User: The target is the response regulator rcp1 from Flavobacteriaceae, possibly just one domain of it. Its site is a mostly helical patch mixing hydrophobic and acidic side chains, and the design is a 71-residue minibinder.

Target: MNPINIFLADDDEDDRELFMDALSELPIETSVKQFENGVDLMAELYSGNPKPDTIFLDLRMPLMDGFECLTDIRSIPELSEIQIIIYSTSFNQNEVDQLKEAGANLYIKKPNSYNQLKTVLYKSLKPFQNTTSKTSDDLNFTVIV

Starting design: QGRYEFPEGVDWNSMDAIYSILQALLARAKTNPDIDEDLEEFRRLAQQSTSPFVKRQVERNIRIVRDYRAQ

A model of the two together, with the target as the first chain:
């Protein structure tokens, strides 16, 4: 099985480290590229380099925020198949609704515990682990644990 | 320091080129006293583009650089 290629865009070094630690403990083979701001993320996405399977996208980032990145990515046909997961410290239902309408695939409120983080990451990557399964159970757009 | 020298042969319809220029301007934004002149040159050169996407992005890029410098 090929690794799941992940881009993680988040300006908080501690959150990136926690994400990487939790991910490394899952029974899922992954490859992660990290970005500290939306400009560097978009520069990579417009490059000729291979595209990710999924992007975990923080809303509050310097230079270009997550909503700006989401809107731009969804305007690019070559990037239309990338799964975009919003990964945010806050929850506001109006903002969540706007993100869903803009084309985000999942909204995850950053969990307060490490075990919850592992659970959320596992669930968010589950669709890539079973390529023959159509999602017969509706996944809720919003994941709050 | 000094004025940013825009690359020759830029494809002004390419978003890859526009983001590469943005990264270069951001790298200079806090230390280059001439950044406003570079931003105006960026806008002027982008008038060559026939892409509404490029033109809109260049205006957003100018805002991004100015906001970053002001921090």
């Amino acid at each position: 099985m090929n690794p799941i290629n992940i881009f993680l865009a988040d300006d908080d070094e501690d959150d990136r480290e926690l994400f990487m630690d939790a991910l490394s403990e899952l029974p899922i083979e992954t490859s992660v590229k990290q970005f500290e701001n939306g400009v560097d993320l978009m520069a990579e996405l417009y490059s000729g380099n291979p595209k990710p399977d999924t992007i975990f996208l923080d809303l509050r980032m310097p230079l270009m925020d997550g909503f700006e990145c989401l809107t731009d990515i969804r305007s690019i046909p070559e990037l239309s198949e990338i799964q975009i997961i919003i990964y945010s410290t806050s929850f506001n239902q109006n903002e969540v609704d706007q993100l869903k309408e803009a084309g985000a695939n999942l909204y995850i409120k950053k969990p307060n515990s490490y075990n919850q983080l592992k659970t959320v990451l596992y669930k968010s990557l589950k669709p890539f682990q079973n390529t023959t399964s159509k999602t017969s159970d509706d996944l809720n757009f919003t994941v709050i644990v | 320091q000094g004025r940013y020298e825009f690359p020759e042969g830029v494809d002004w319809n390419s978003m890859d080129a526009i983001y590469s220029i943005l990264q270069a301007l951001l790298a200079r934004a806090k230390t280059n006293p001439d950044i406003d002149e570079d931003l105006e040159e960026f806008r002027r050169l982008a008038q060559q583009s026939t892409s509404p996407f490029v033109k809109r992005q260049v205006e957003r890029n100018i805002r991004i650089v100015r906001d970053y410098r002001a921090q």

How do they meet?

Reply: Every structure and binding outcome here is computed, not measured. The target offers V39, D40, M42, A43, Y46, E68 and D72 on helices, and S47, L63 and M64 on loops. The binder's first helix presents M15, D16, Y19, L22, Q23 and L26, and its third presents R60, R63, I64 and Y68. Each step mutates the working design, the best so far, and is compared with it.

User: Does M15Q/R60M make this binder stickier to the target?

Reply: No, it is predicted to be far less sticky. Binder M15 lies against target Y46, and R60 forms a salt bridge with target D72. The mutations make the first polar and the second neutral, leaving no reliable bound arrangement. Either could be responsible.

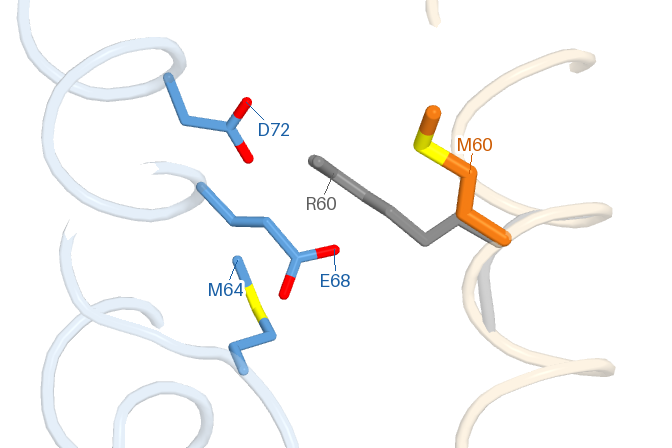
R60M overlaid on the earlier pose near target M64, E68 and D72, with the old side chain gray, the new one orange and target residues blue. Dashes in these pictures mark polar contacts in a single prediction; the text goes by what most predictions agree on, which may be fewer bonds.

User: Evaluate Q23D/Q57K: better binder, worse binder, or equivalent?

Reply: A much worse binder, by prediction. Binder Q23 hydrogen-bonds to target D40 and touches A43, while binder Q57 only grazes target D72. The variant finds no convincing placement. Aspartate at 23 might repel D40, but its effect cannot be separated from the lysine's.

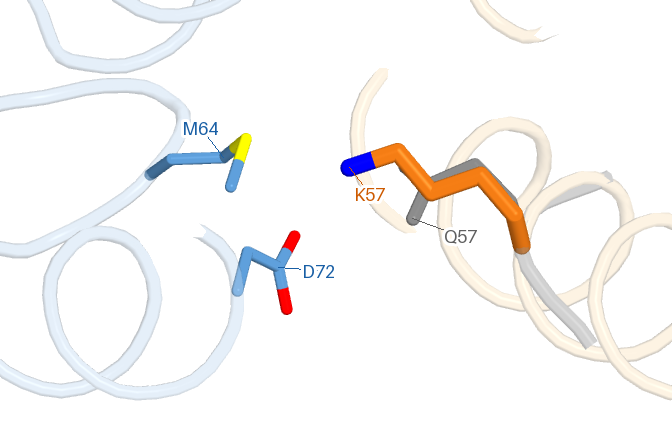
Q57K overlaid on the earlier pose, with target M64 and D72.

User: What would you expect L22F to do to the strength of binding, if anything?

Reply: Probably weaken it greatly. Binder L22 rests against target V39, and with phenylalanine the docking becomes uncertain. Both are hydrophobic, so the larger, rigid ring may simply not fit.

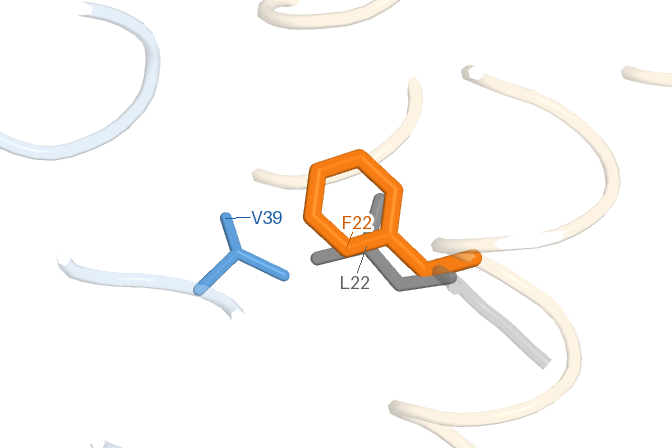
L22F beside target V39.

User: Does Y19K make the binder stickier?

Reply: No, far less sticky in the prediction. Binder Y19 nestles among target M42, A43, Y46 and M64 and hydrogen-bonds to D72. Lysine yields no dependable complex, plausibly because a thin, charged chain cannot replace a broad ring on this hydrophobic surface.

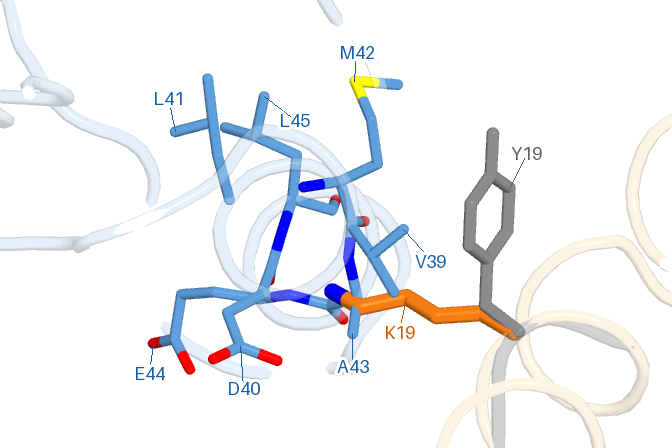
Y19K overlaid on the earlier pose, with target residues including V39, M42 and A43.

User: Is Y19Q/R60W better, worse or equivalent?

Reply: Much worse, as modelled. The binder gives up both its ring against target M42, A43 and Y46 and its charge opposite target D72, and its position becomes unclear. Tryptophan adds a ring at 60, but that evidently does not make up for the combined changes.

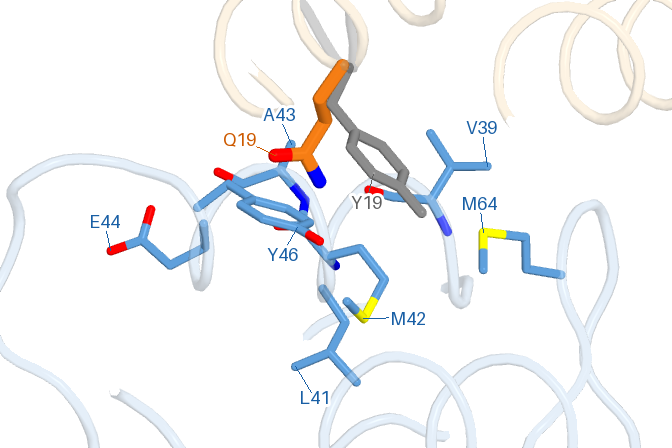
Y19Q overlaid on the earlier pose, with target residues including M42, A43, Y46 and M64.

User: What would you expect from R60Y?

Reply: Probably much weaker binding. This single mutation removes the binder's salt bridge to target D72, and no trustworthy pose remains. Tyrosine can donate a hydrogen bond, but this acidic spot seems to call for a positive charge.

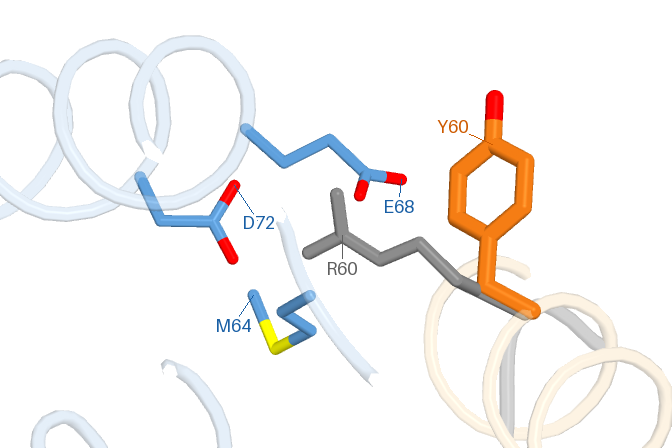
R60Y overlaid on the earlier pose, with target M64, E68 and D72.

User: Does L45R make it stickier?

Reply: Yes, it is predicted to be stickier. Position 45 is on the binder's second helix, and neither leucine nor arginine makes lasting contact with the target, so the contacts do not explain the gain. An effect on the binder's own fold or overall charge is possible. L45R enters the working design.

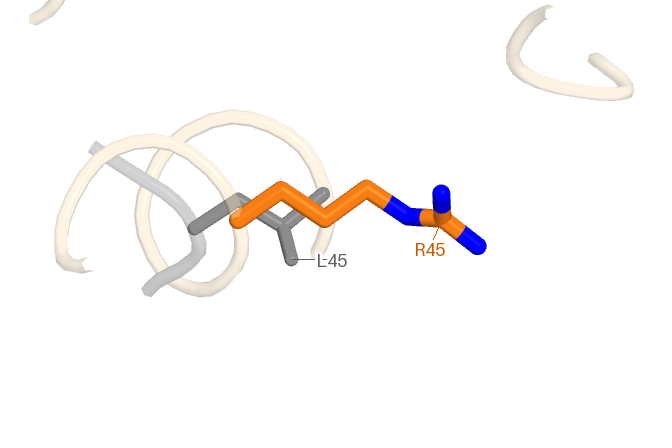
L45R, with no target residue close enough to draw.

User: Evaluate Y19F/L26F: better, worse or equivalent?

Reply: A far worse binder, computationally. In the working design, Y19 covers target M42, A43 and Y46, and L26 meets target V39 and L63. The variant has no settled docking. It keeps a ring at 19, so the missing hydroxyl, the extra bulk at 26, or both may be at fault.

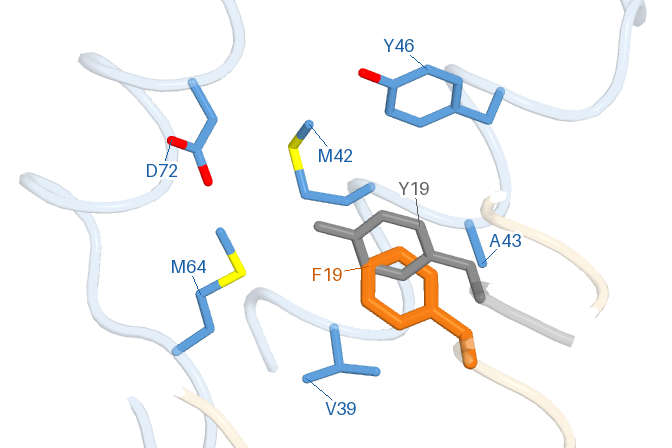
Y19F with target V39, M42, A43, Y46, M64 and D72.

User: What should L26I/Y68M do to binding strength?

Reply: Probably reduce it sharply. Binder L26 and Y68 both lean on target L63, with L26 also reaching V39. The replacements are hydrophobic too, yet give no credible complex. Shape may matter here, though neither mutation is tested alone.

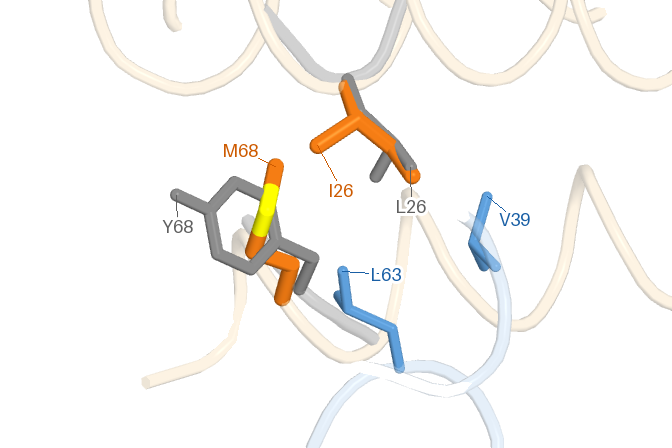
L26I/Y68M with target V39 and L63.

User: Is the binder stickier with Y19M/R60Q?

Reply: No, the prediction is far less sticky. Methionine offers a flexible chain where the binder's ring meets target M42, A43 and Y46, and glutamine cannot form a salt bridge with target D72. The binding mode becomes uncertain, and either loss could account for that.

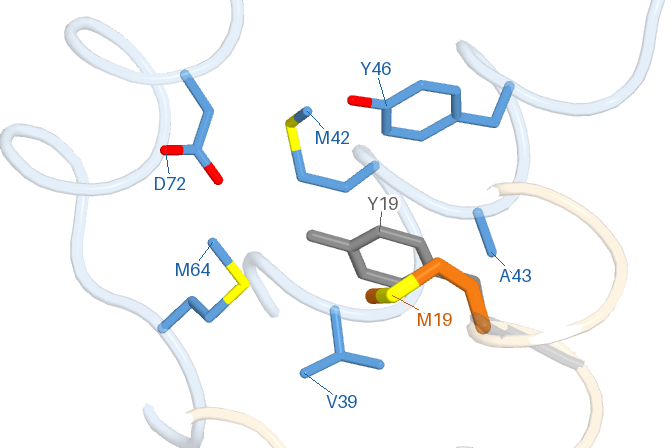
Y19M overlaid on the earlier pose, with target V39, M42, A43, Y46, M64 and D72.

User: How does Y68I rate: better, worse or equivalent?

Reply: Predicted to be much worse. Binder Y68, on the third helix, lies against target L63, and isoleucine leaves no reliable placement. A shorter, branched side chain may fail to cover that loop residue as the ring does.

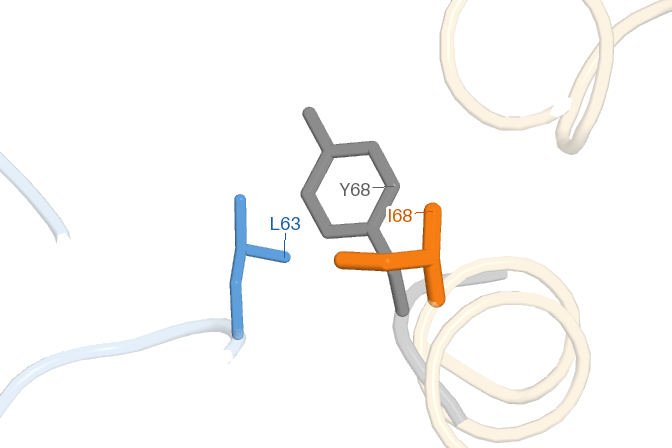
Y68I beside target L63.

User: What would you expect R60K/N61H to do?

Reply: Probably strengthen binding considerably. Binder K60 keeps the salt bridge to target D72, position 61 has no persistent target contact before or after, and binder Y19 now also reaches target V39. That suggests slightly different seating, but neither mutation can take the credit alone. Both join L45R in the working design.

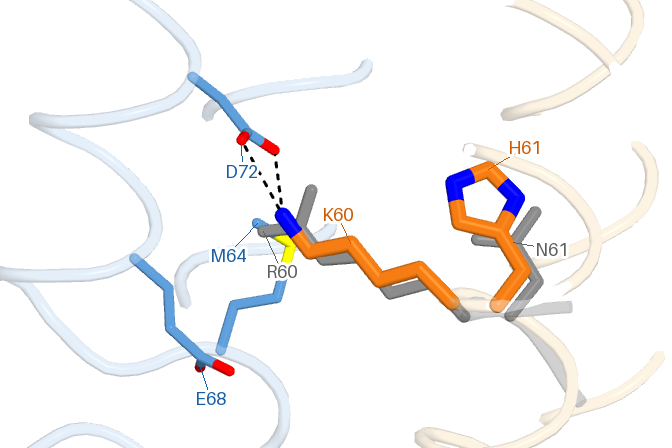
R60K/N61H with target M64, E68 and D72.

User: Does Y19Q/Q57F make it stickier?

Reply: No, it is expected to be far less sticky. Binder Y19 now spans target V39, M42, A43 and Y46, whereas Q57 just brushes target D72. The variant has no well-defined bound position. Losing the ring is the likelier cause, although phenylalanine at 57 may contribute.

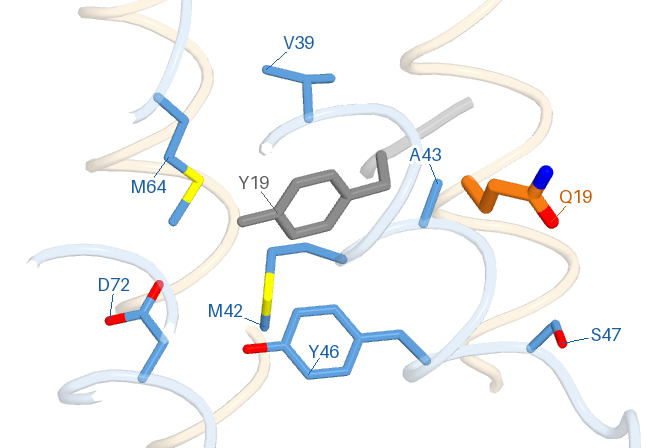
Y19Q with target residues including V39, M42, A43 and Y46.

User: Evaluate H61F: better, worse or equivalent?

Reply: A better binder, by prediction. Neither histidine nor phenylalanine at this third-helix position holds a contact with the target, so any benefit is presumably indirect, perhaps through the binder's internal packing. H61F is carried forward, and in this working design the neighbouring K60 pairs with target E68 as well as D72.

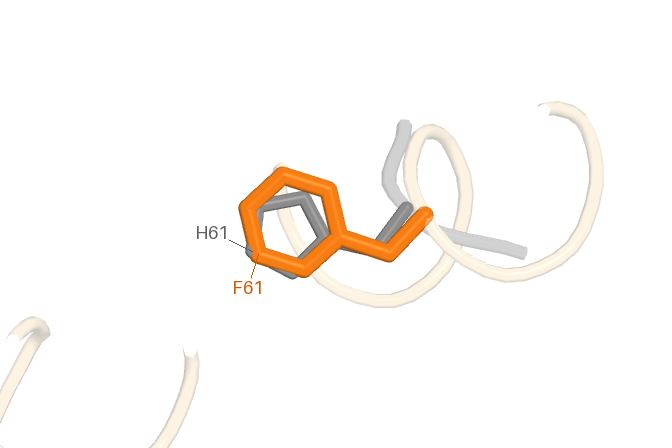
H61F, with no target residue near enough to show.

User: What would K60N do to the strength of binding?

Reply: Probably weaken it greatly. Binder K60 forms salt bridges with target E68 and D72, whereas the shorter, neutral asparagine only skims E68. This single mutation supports the inference that position 60 needs both reach and positive charge.

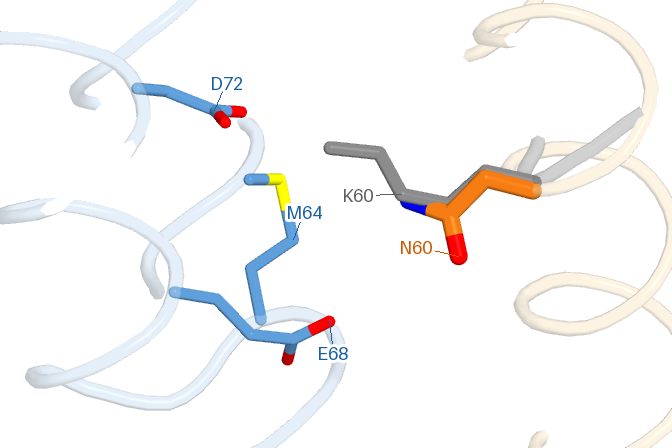
K60N with target M64, E68 and D72.

User: Does Q57H/I64L make the binder stickier?

Reply: No, less sticky as modelled. Binder H57 grazes target D72 just as glutamine does. Binder I64 touches target L63 and M64, but leucine keeps only L63, and binder Y19 loses target V39. The thinner packing points toward I64L, without ruling out Q57H.

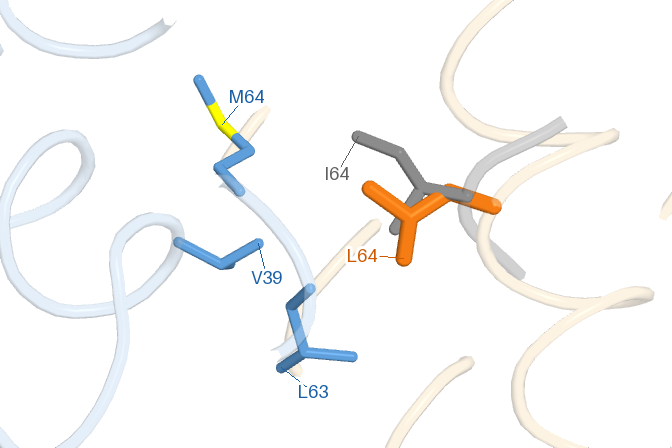
I64L with target V39, L63 and M64.

User: Is D16E better, worse or equivalent?

Reply: Equivalent, in the prediction. On the binder's first helix, D16 sits against target Y46, while the longer glutamate meets target S47 instead. The charge is unchanged, and one contact apparently substitutes for the other. The working design keeps D16.

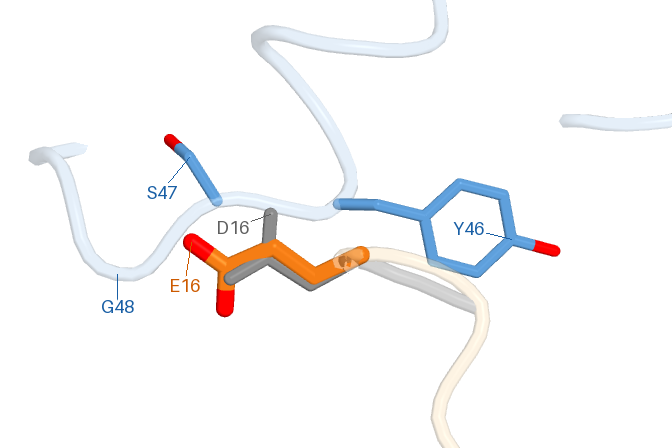
D16E with target Y46, S47 and G48.

User: What would you expect from K60N/I64V?

Reply: Probably far weaker binding. The binder gives up the lysine that pairs with target E68 and D72 and shortens the side chain against target L63 and M64, leaving no convincing complex. K60N is already very costly alone, so valine's share is unclear.

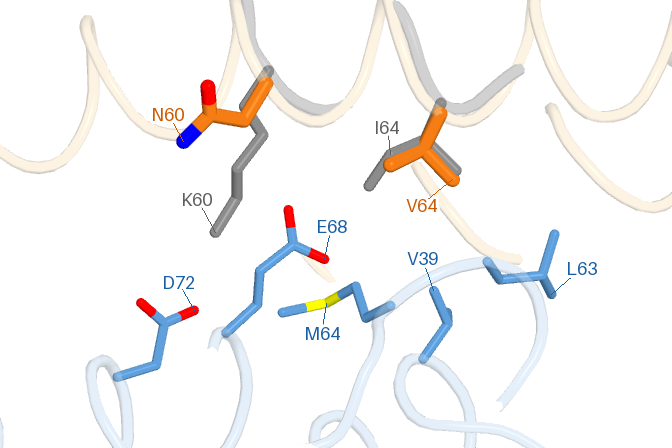
K60N/I64V with target V39, L63, M64, E68 and D72.

User: Which design comes out best overall?

Reply: The one carrying L45R/R60K/N61F, with position 61 changed by way of histidine. It is predicted to bind far better than the start, with a confidently modelled interface.

Final design: QGRYEFPEGVDWNSMDAIYSILQALLARAKTNPDIDEDLEEFRRRAQQSTSPFVKRQVEKFIRIVRDYRAQ

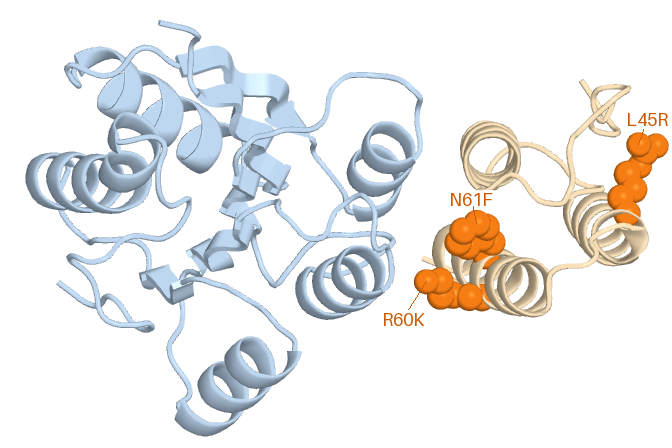
The final complex, with the target pale blue, the binder pale orange and side chains that differ from the start as orange spheres.

User: What does this target want from a binder?

Reply: The predictions favor closely fitted hydrophobic side chains with a positive charge alongside. On the binder's first helix, that means tyrosine at 19 over target V39, M42, A43 and Y46, and leucine at 22 against V39. On its third, it means tyrosine at 68 against target L63 and a long, positive residue at 60, lysine in the best design, facing target E68 and D72.

The evidence for binder M15, Q23, L26 and I64 comes only from paired mutations, but favors keeping them: methionine against target Y46, glutamine hydrogen-bonding to D40, leucine against V39 and L63, and isoleucine against L63 and M64. Binder position 16 accepts either acidic residue, and arginine at 45 and phenylalanine at 61 help without steadily touching the target.

The predictions argue against a neutral residue at binder position 60, losing the tyrosine at 19 or 68, and enlarging L22 to phenylalanine. Even swaps between hydrophobic residues can be costly at this interface.